# Designing a minibinder against restriction endonuclease subunit S

The target is restriction endonuclease subunit S from Mycoplasmopsis felis, possibly just one domain of it. Nothing here has been made or tested in a laboratory, so all structures and binding effects are predictions.

Target sequence: MNNNGYFVITSGLMNNGILGKSDVLSKIFREQTITVDMFGNVFYRSFKYKLVTRTRVFSLIPKFIITENVGLFFENSLDYFKNLFDYNHMCSWKKIKNLNIQLPTKNNQIDFNFIENFINAIQKLILKNIYIWIQSQINNK

Starting binder, 72 residues: MKKVEFEVKNDDDDEDLSLPIVGKPIPDDIDLKDDENQEKKLEELLKKKDDPFFSFLPKFYLTFLKKYGPKL

Here is the predicted structure of the unmutated complex.
Amino acid sequence: MNNNGYFVITSGLMNNGILGKSDVLSKIFREQTITVDMFGNVFYRSFKYKLVTRTRVFSLIPKFIITENVGLFFENSLDYFKNLFDYNHMCSWKKIKNLNIQLPTKNNQIDFNFIENFINAIQKLILKNIYIWIQSQINNK
Amino acid sequence: MKKVEFEVKNDDDDEDLSLPIVGKPIPDDIDLKDDENQEKKLEELLKKKDDPFFSFLPKFYLTFLKKYGPKL
Repeated sequence: MNNNGYFVITSGLMNNGILGKSDVLSKIFREQTITVDMFGNVFYRSFKYKLVTRTRVFSLIPKFIITENVGLFFENSLDYFKNLFDYNHMCSWKKIKNLNIQLPTKNNQIDFNFIENFINAIQKLILKNIYIWIQSQINNK
Repeated sequence: MKKVEFEVKNDDDDEDLSLPIVGKPIPDDIDLKDDENQEKKLEELLKKKDDPFFSFLPKFYLTFLKKYGPKL
């Protein structure tokens, strides 16, 4: 691996499955997609990437363009996959095709506006709580 | 829509995949628009433990916090 080329995705949680970069000629996967590995780890990818050929990582390419907030929501709604798969019961696309995704809806359609605002609100709340915690540590010391 | 549609790709396969949606209907009176009250409204939603929809949100929030809290 080197600092040239595209990020390379492998199986596992270490560094969100990112090994590094490679300029070796191989298939390039577009940004705004989701990777799923053999352990059921699900990650939204905001960048173009390559997949390691010997690990069982595959790309889920939405048939519509998704935003980062929607991608993060999808990722979290599929987080339960990692409780279903392991080295002895590996994840594959055939095994996940009957699994569901929990999503907010309005009028029986995905409520993308709620998703965008919900993720935005979570990020604000997390930053606010981190700031409050830091201030409390300064005052207690 | 009842499914989220994806194309599945790796080195060898190009397949279609659909994931069935379990919908969590958003009540019409809930509005998390991006204004000065947004995070306060979110905190209030996360406290509603007895509503089937809102029981989903606290678990999602905790999962998201564990994954992304240190990165923010």

The binder's first strand pairs with the target's backbone at S59, I61 and K63, and its second strand does so at I101, L103 and T105. A loop leads into two helices, which lie against a largely hydrophobic target surface that includes F73, F114, F118, I122 and L125. All changes are made in the binder.

## V22->G + K67->R

What happens when a strand loses a side chain and a lysine becomes arginine? Binder V22 rests on target N100 and Q102, while K67, in the second helix, forms salt bridges with target E75 and D79.

The variant ranks about level with the start, which is retained. R67 keeps both bridges and adds hydrogen bonds to the target's backbone, perhaps offsetting the packing and strand pairing lost around G22.

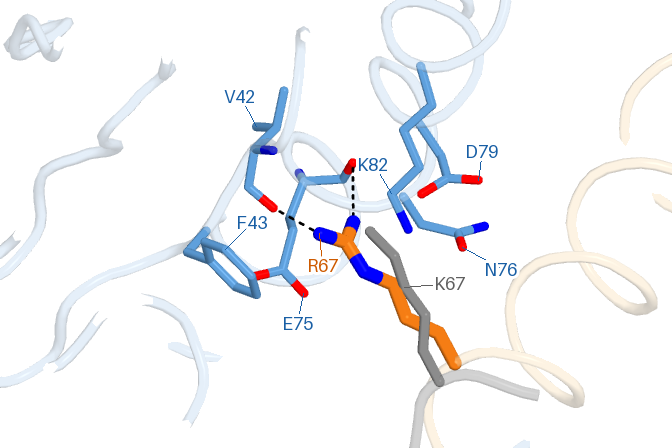
K67->R near target V42, E75 and D79, with the old side chain gray, the new one orange and target residues blue. Each close-up shows one of several predicted models, with close polar atoms joined by dashes; only those that persist from model to model count as bonds in the text.

## M1->Y + L19->Y + F56->R + K67->E

How do two tyrosines and two altered charges fare? Binder M1 touches target I110, L19 touches L78, F56 lies against F73 and Q102, and K67 pairs with E75 and D79.

This combination comes out far behind in the prediction. Y19 reaches target I96, K97 and I101, but Y1 has no stable partner and R56 only grazes the surface. E67 loses both salt bridges, as expected of an acid facing acids, though it may share the blame.

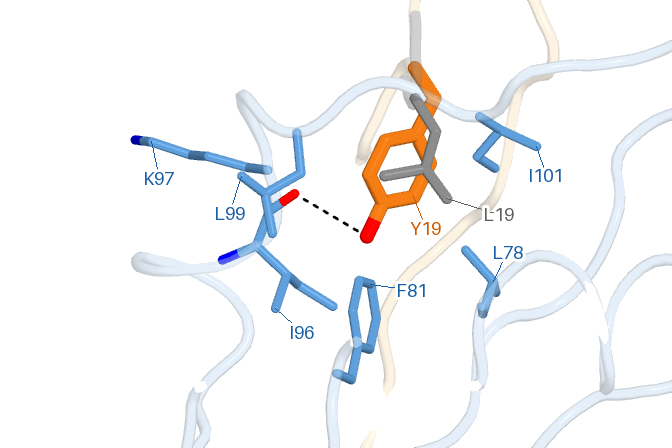
L19->Y beside target L78, I96, K97 and I101.

## D16->E + F56->L

What about a longer acid and a smaller hydrophobic residue? Binder D16 forms a salt bridge with target K63, and F56 contacts F73 and Q102.

The pair ranks lower. E16 preserves the bridge, whereas L56 merely brushes target N76. That suggests the position needs the reach and flat face of a ring.

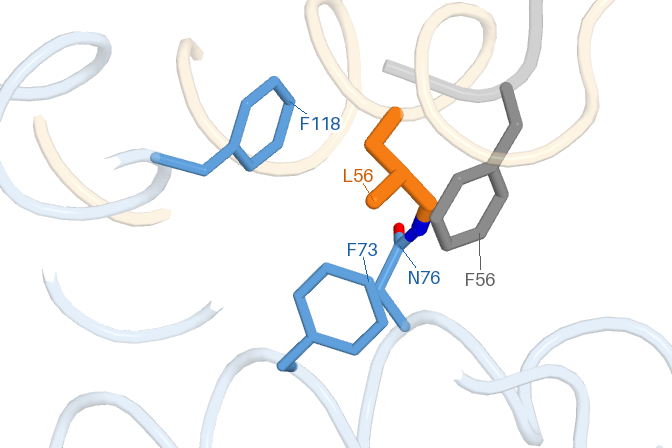
F56->L near target F73, N76 and F118, with the old binder laid onto the new pose.

## N10->L + K67->I

Can hydrophobic side chains stand in for polar ones? Binder N10, in the loop between the strands, touches target F58 and shares a backbone hydrogen bond with K27. Binder K67 bridges to target E75 and D79.

Together the changes are computed to be unfavorable. L10 still meets F58 but loses the hydrogen bond, and I67 finds no lasting contact. Neither appears to gain packing that would repay the lost polar interactions.

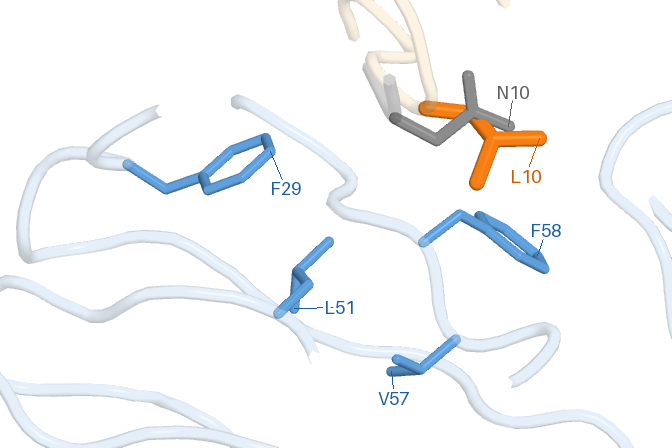
N10->L among target F29, L51, V57 and F58.

## E7->R + I21->T + L42->F + K71->L

What follows from changes spread along the chain? Binder E7 pairs through its backbone with target I61, and I21 touches L103 and I110. In the first helix, binder L42 sits on target F118, A121, I122 and L125, while K71, near the chain's end, hydrogen-bonds to N16.

The ranking hardly moves, and the start is kept. R7 maintains the backbone pairing and F42 covers the same four residues, which may explain the tolerance. T21 holds only target L103, and L71 lets go of N16.

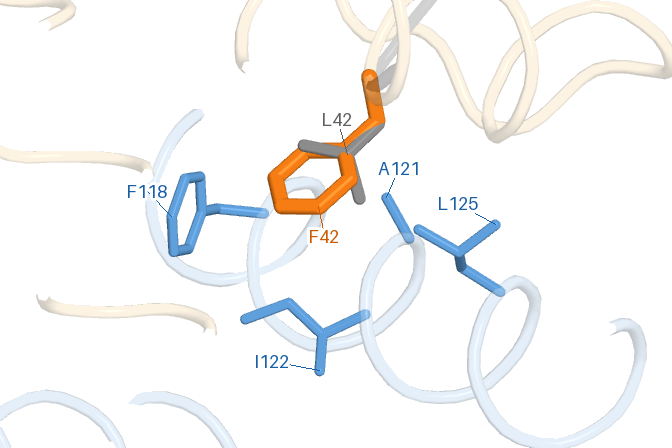
L42->F against target F118, A121, I122 and L125.

## K9->E + L19->I

What does a charge reversal do alongside a change in branching? On the first strand, binder K9 lies against target F29 and I61. On the second, L19 touches target L78.

This variant ranks higher and becomes the best design so far, so both changes carry forward. E9 keeps those contacts and adds a salt bridge to target K27, putting an acid where two lysines may have repelled each other. I19 shifts onto target N100 and I101, and its beta-branched shape generally suits strands. Either change could account for the gain.

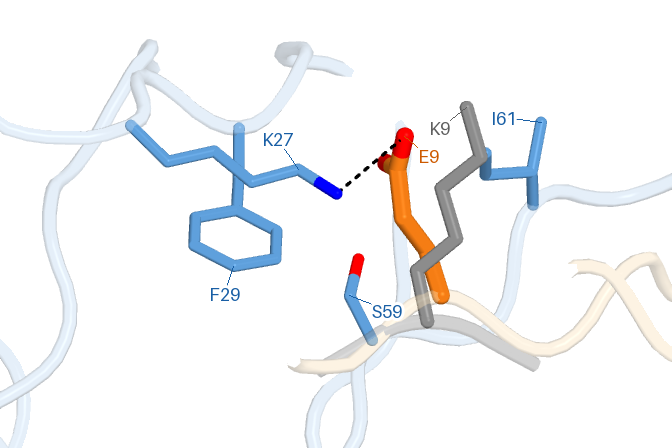
K9->E beside target K27, F29, S59 and I61.

## P52->D + Y68->N

How much do the ends of the second helix matter? Binder P52 has no regular target partner, while Y68 leans on target L72 and hydrogen-bonds to E75.

The prediction is essentially unchanged, and neither change is adopted. D52 also stays clear of the target, and N68 only skims L72 and E75. The tyrosine's contacts may be peripheral.

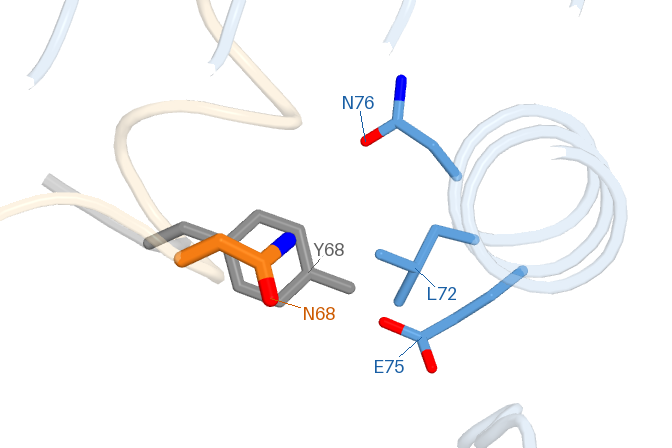
Y68->N near target L72, E75 and N76.

## L32->A + K67->E

What if a loop residue shrinks while a helix charge flips? Binder L32 covers target F114 and F118, and K67 pairs with E75 and D79.

The result ranks far lower. The variant has no reliably predicted position on the target, so its contacts cannot be read. Lost hydrophobic cover and repulsion between acids are both plausible causes.

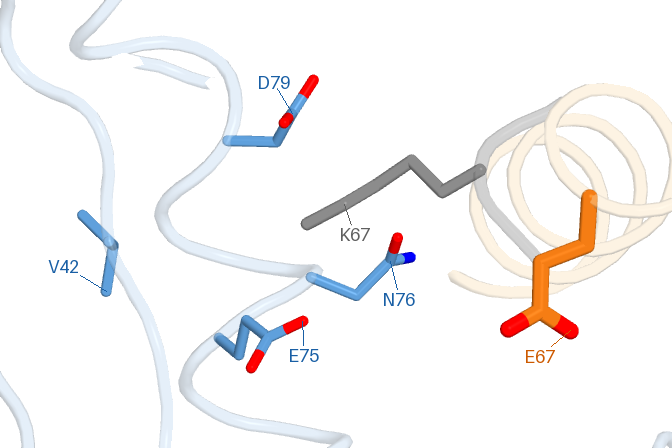
K67->E near target V42, E75, N76 and D79, with the variant laid onto the earlier design's pose.

## L42->F + F60->R

Can one helix gain a ring while the other gives one up? Binder L42 contacts target F118, A121, I122 and L125. Binder F60 nestles among target F73, N76, F118, I119 and I122.

The variant comes out behind in the prediction. F42 keeps its neighbors, but R60 leaves the hydrophobic cluster for a salt bridge with target E75. Since F42 appeared earlier in a variant that ranked level, the arginine is the likelier cause.

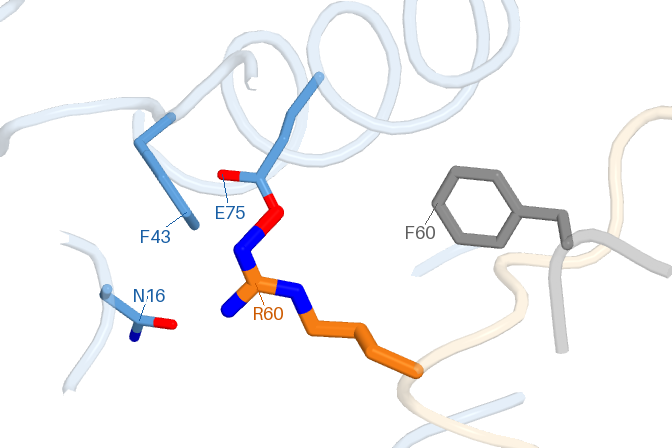
F60->R near target N16, F43 and E75, with the old binder laid onto the new pose.

## I21->F + V22->M + I26->M + K33->Y

How do the second strand and following loop respond to different shapes? Binder I21 touches target L103 and I110, and V22 touches N100 and Q102. Binder I26 rests on target P104 and F114 and pairs with the backbone of T105, while K33 grazes N117.

The set is computed to be strongly unfavorable. F21 and Y33 gain contacts, but M22 loses valine's packing and M26 loses the T105 pairing. Removing three beta-branched residues may unsettle this extended stretch, though the contacts alone do not explain so large a drop.

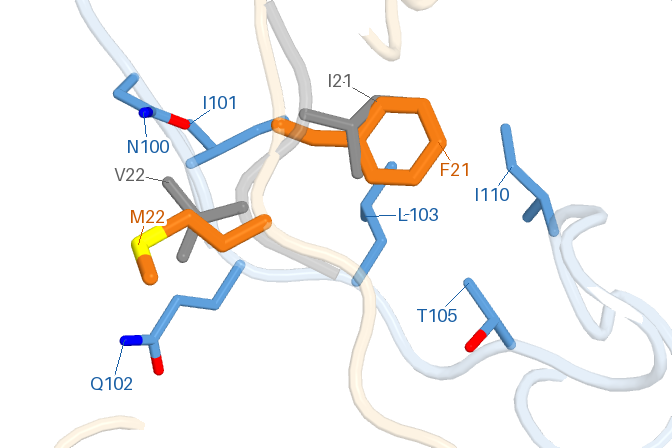
V22->M and I21->F along target N100 to L103, T105 and I110.

## I26->K + F60->Q

Can polar residues serve at two hydrophobic contacts? Binder I26 lies on target P104 and F114, and F60 sits in the cluster around F73, F118, I119 and I122.

This pair falls far behind in the prediction. K26 gains a salt bridge to target D111 but loses P104 and the T105 pairing. Q60 hydrogen-bonds to target N76 and S77 but gives up I119 and I122. The new polar bonds probably cannot replace the lost packing.

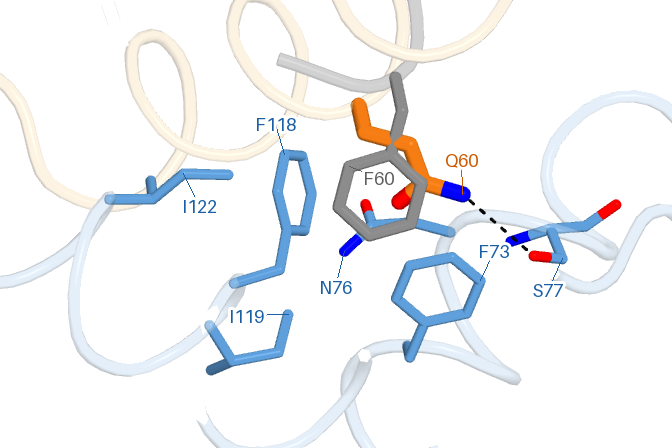
F60->Q among target F73, N76, S77, F118, I119 and I122.

## V4->E + E5->I + L17->F + E39->R

What happens when a hydrophobic residue and an acid trade places, along with two other changes? Binder V4 touches target F64 and F74, E5 touches K63, and L17 meets L60, I96 and K97. In the best design so far, binder E39 bridges to target K128.

The variant ranks much lower. E4 and I5 roughly swap partners, hinting at a shifted strand. F17 retains only target K97, and R39 brings a positive charge close to K128. Any of these could contribute.

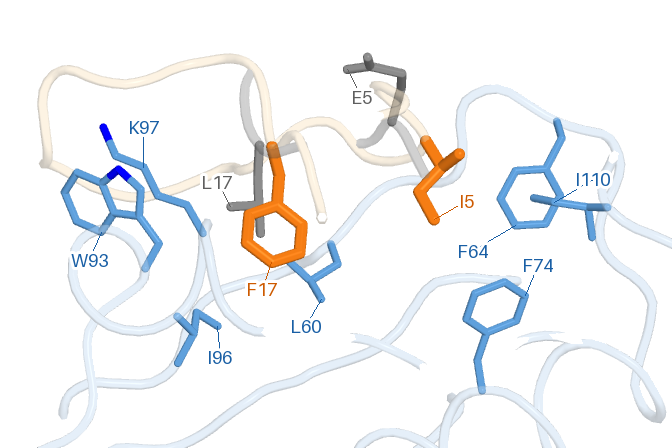
E5->I and L17->F near target L60, F64, F74, I96, K97 and I110.

## L32->V + F64->L

What does trimming two hydrophobic side chains do? Binder L32 spans target F114 and F118, while binder F64, in the second helix, contacts target N76, I122, Q123 and I126.

The computed effect is highly unfavorable. V32 no longer reaches F118, and L64 touches only target I119 and I122. Both seem too small to cover the same surface, though their separate effects are unknown.

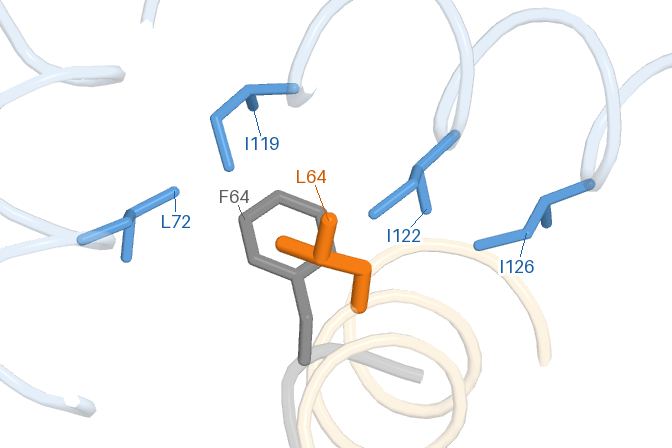
F64->L near target L72, I119, I122 and I126, with the old binder laid onto the new pose.

## V4->L + E15->K

How do the strands take a larger side chain and a reversed charge? Binder V4 rests on target F64 and F74, and E15 lies against W93.

The design ranks lower. L4 additionally reaches target I101 and L103, and K15 stays on W93. Binder F6 loses target F74, possibly through crowding, but the contacts give no clear explanation.

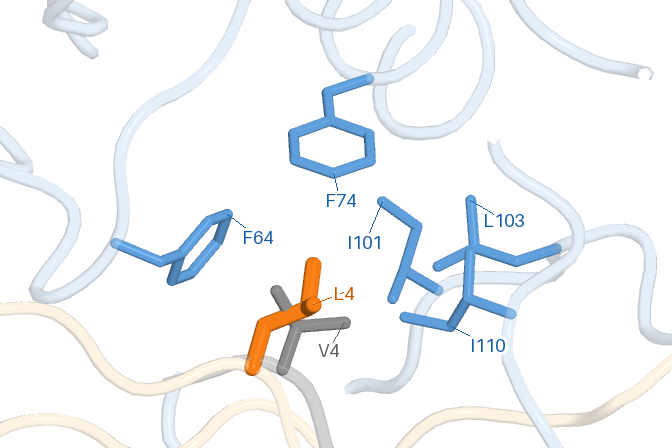
V4->L among target F64, F74, I101, L103 and I110.

## V22->I + K24->H + I26->V + L57->V

What comes of a histidine and three swaps among aliphatic residues? Binder V22 touches target N100 and Q102, and K24 pairs with the backbone of L103 and T105. Binder I26 lies on target P104 and F114, and L57, in the second helix, on F114 and F118.

The variant comes out ahead in the prediction, and all four changes join the best design so far. H24 packs against target Q102 and hydrogen-bonds to it. I22 and V26 preserve branching and backbone pairing, with V26 also touching target D111. V57 keeps only target F118, while binder F53 meets F114. Extra contacts along an intact strand are a plausible reason, but no change is isolated.

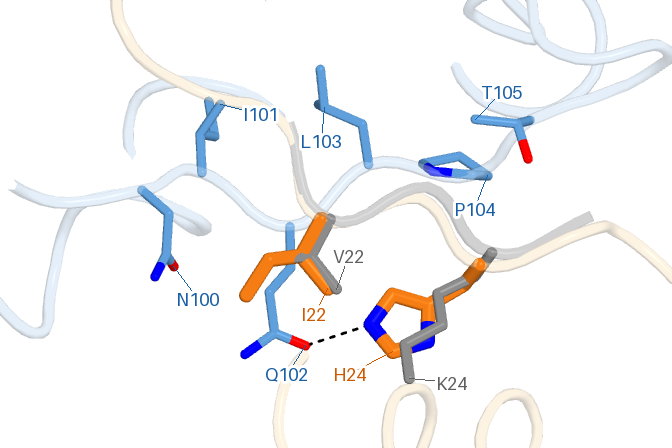
V22->I and K24->H along target N100 to T105.

## D14->E + P20->D + I21->G + Q38->N

What if the second strand and first helix change together? Binder D14 grazes target K27, P20 pairs with the backbone of I101, and I21 contacts L103 and I110. Binder Q38 hydrogen-bonds to target N117, N120 and K124.

The combination ranks far lower. E14 and D20 behave much like their predecessors, but G21 loses nearly all packing and N38 loses those hydrogen bonds. Glycine probably loosens the strand, and asparagine seems too short to reach.

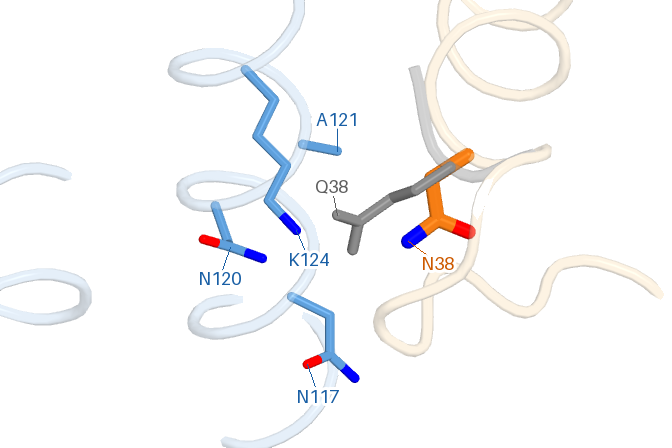
Q38->N near target N117, N120, A121 and K124.

## N10->T + K33->S

Do small hydroxyl side chains suit two loop positions? Binder N10 contacts target K27 and F58, and K33 only brushes N117.

These changes are computed to be unfavorable, although T10 and S33 keep the same contacts. Nearby, binder D34 loses its bonds to target N120 and K124, and Q38 its bond to N117. An indirect effect on the loop is possible, but the cause is unclear.

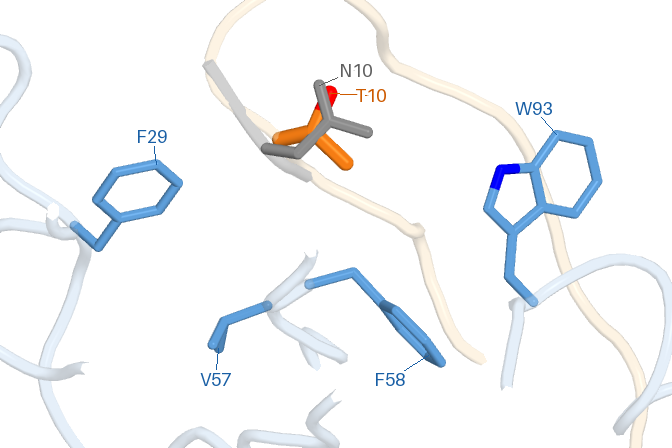
N10->T beside target F29, V57, F58 and W93.

## What this target wants from a binder

The best design overall carries K9->E + L19->I + V22->I + K24->H + I26->V + L57->V. It ranks higher than the start, and its interface is predicted with confidence.

Final binder: MKKVEFEVENDDDDEDLSIPIIGHPVPDDIDLKDDENQEKKLEELLKKKDDPFFSFVPKFYLTFLKKYGPKL

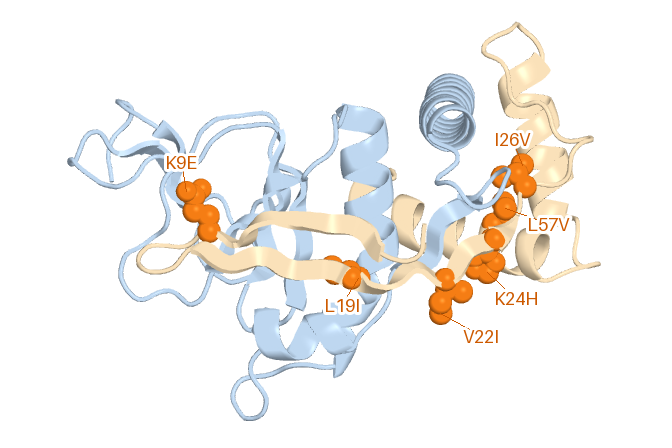
The final complex, with the target pale blue, the binder pale orange and side chains that differ from the start as orange spheres.

Changes always came in groups, so advice about single positions is inference. The predictions favor two binder strands paired with the target's backbone, with beta-branched residues at binder positions 4, 19, 21, 22 and 26. On the helical side, they favor phenylalanines at binder 56, 60 and 64, leucine at 32, and leucine or phenylalanine at 42, covering the target surface around F73, F114, F118 and I122.

Around that core, they favor matched polar partners: binder E9 with target K27, H24 with Q102, Q38 with N120 and K124, and lysine or arginine at 67 facing E75 and D79. Binder N10 is best left in place.

The predictions disfavor polar residues in the hydrophobic core, smaller side chains at binder 32, 38, 56 or 64, and like charges facing each other. An added salt bridge or extra contact is not expected to make up for lost core packing or strand pairing.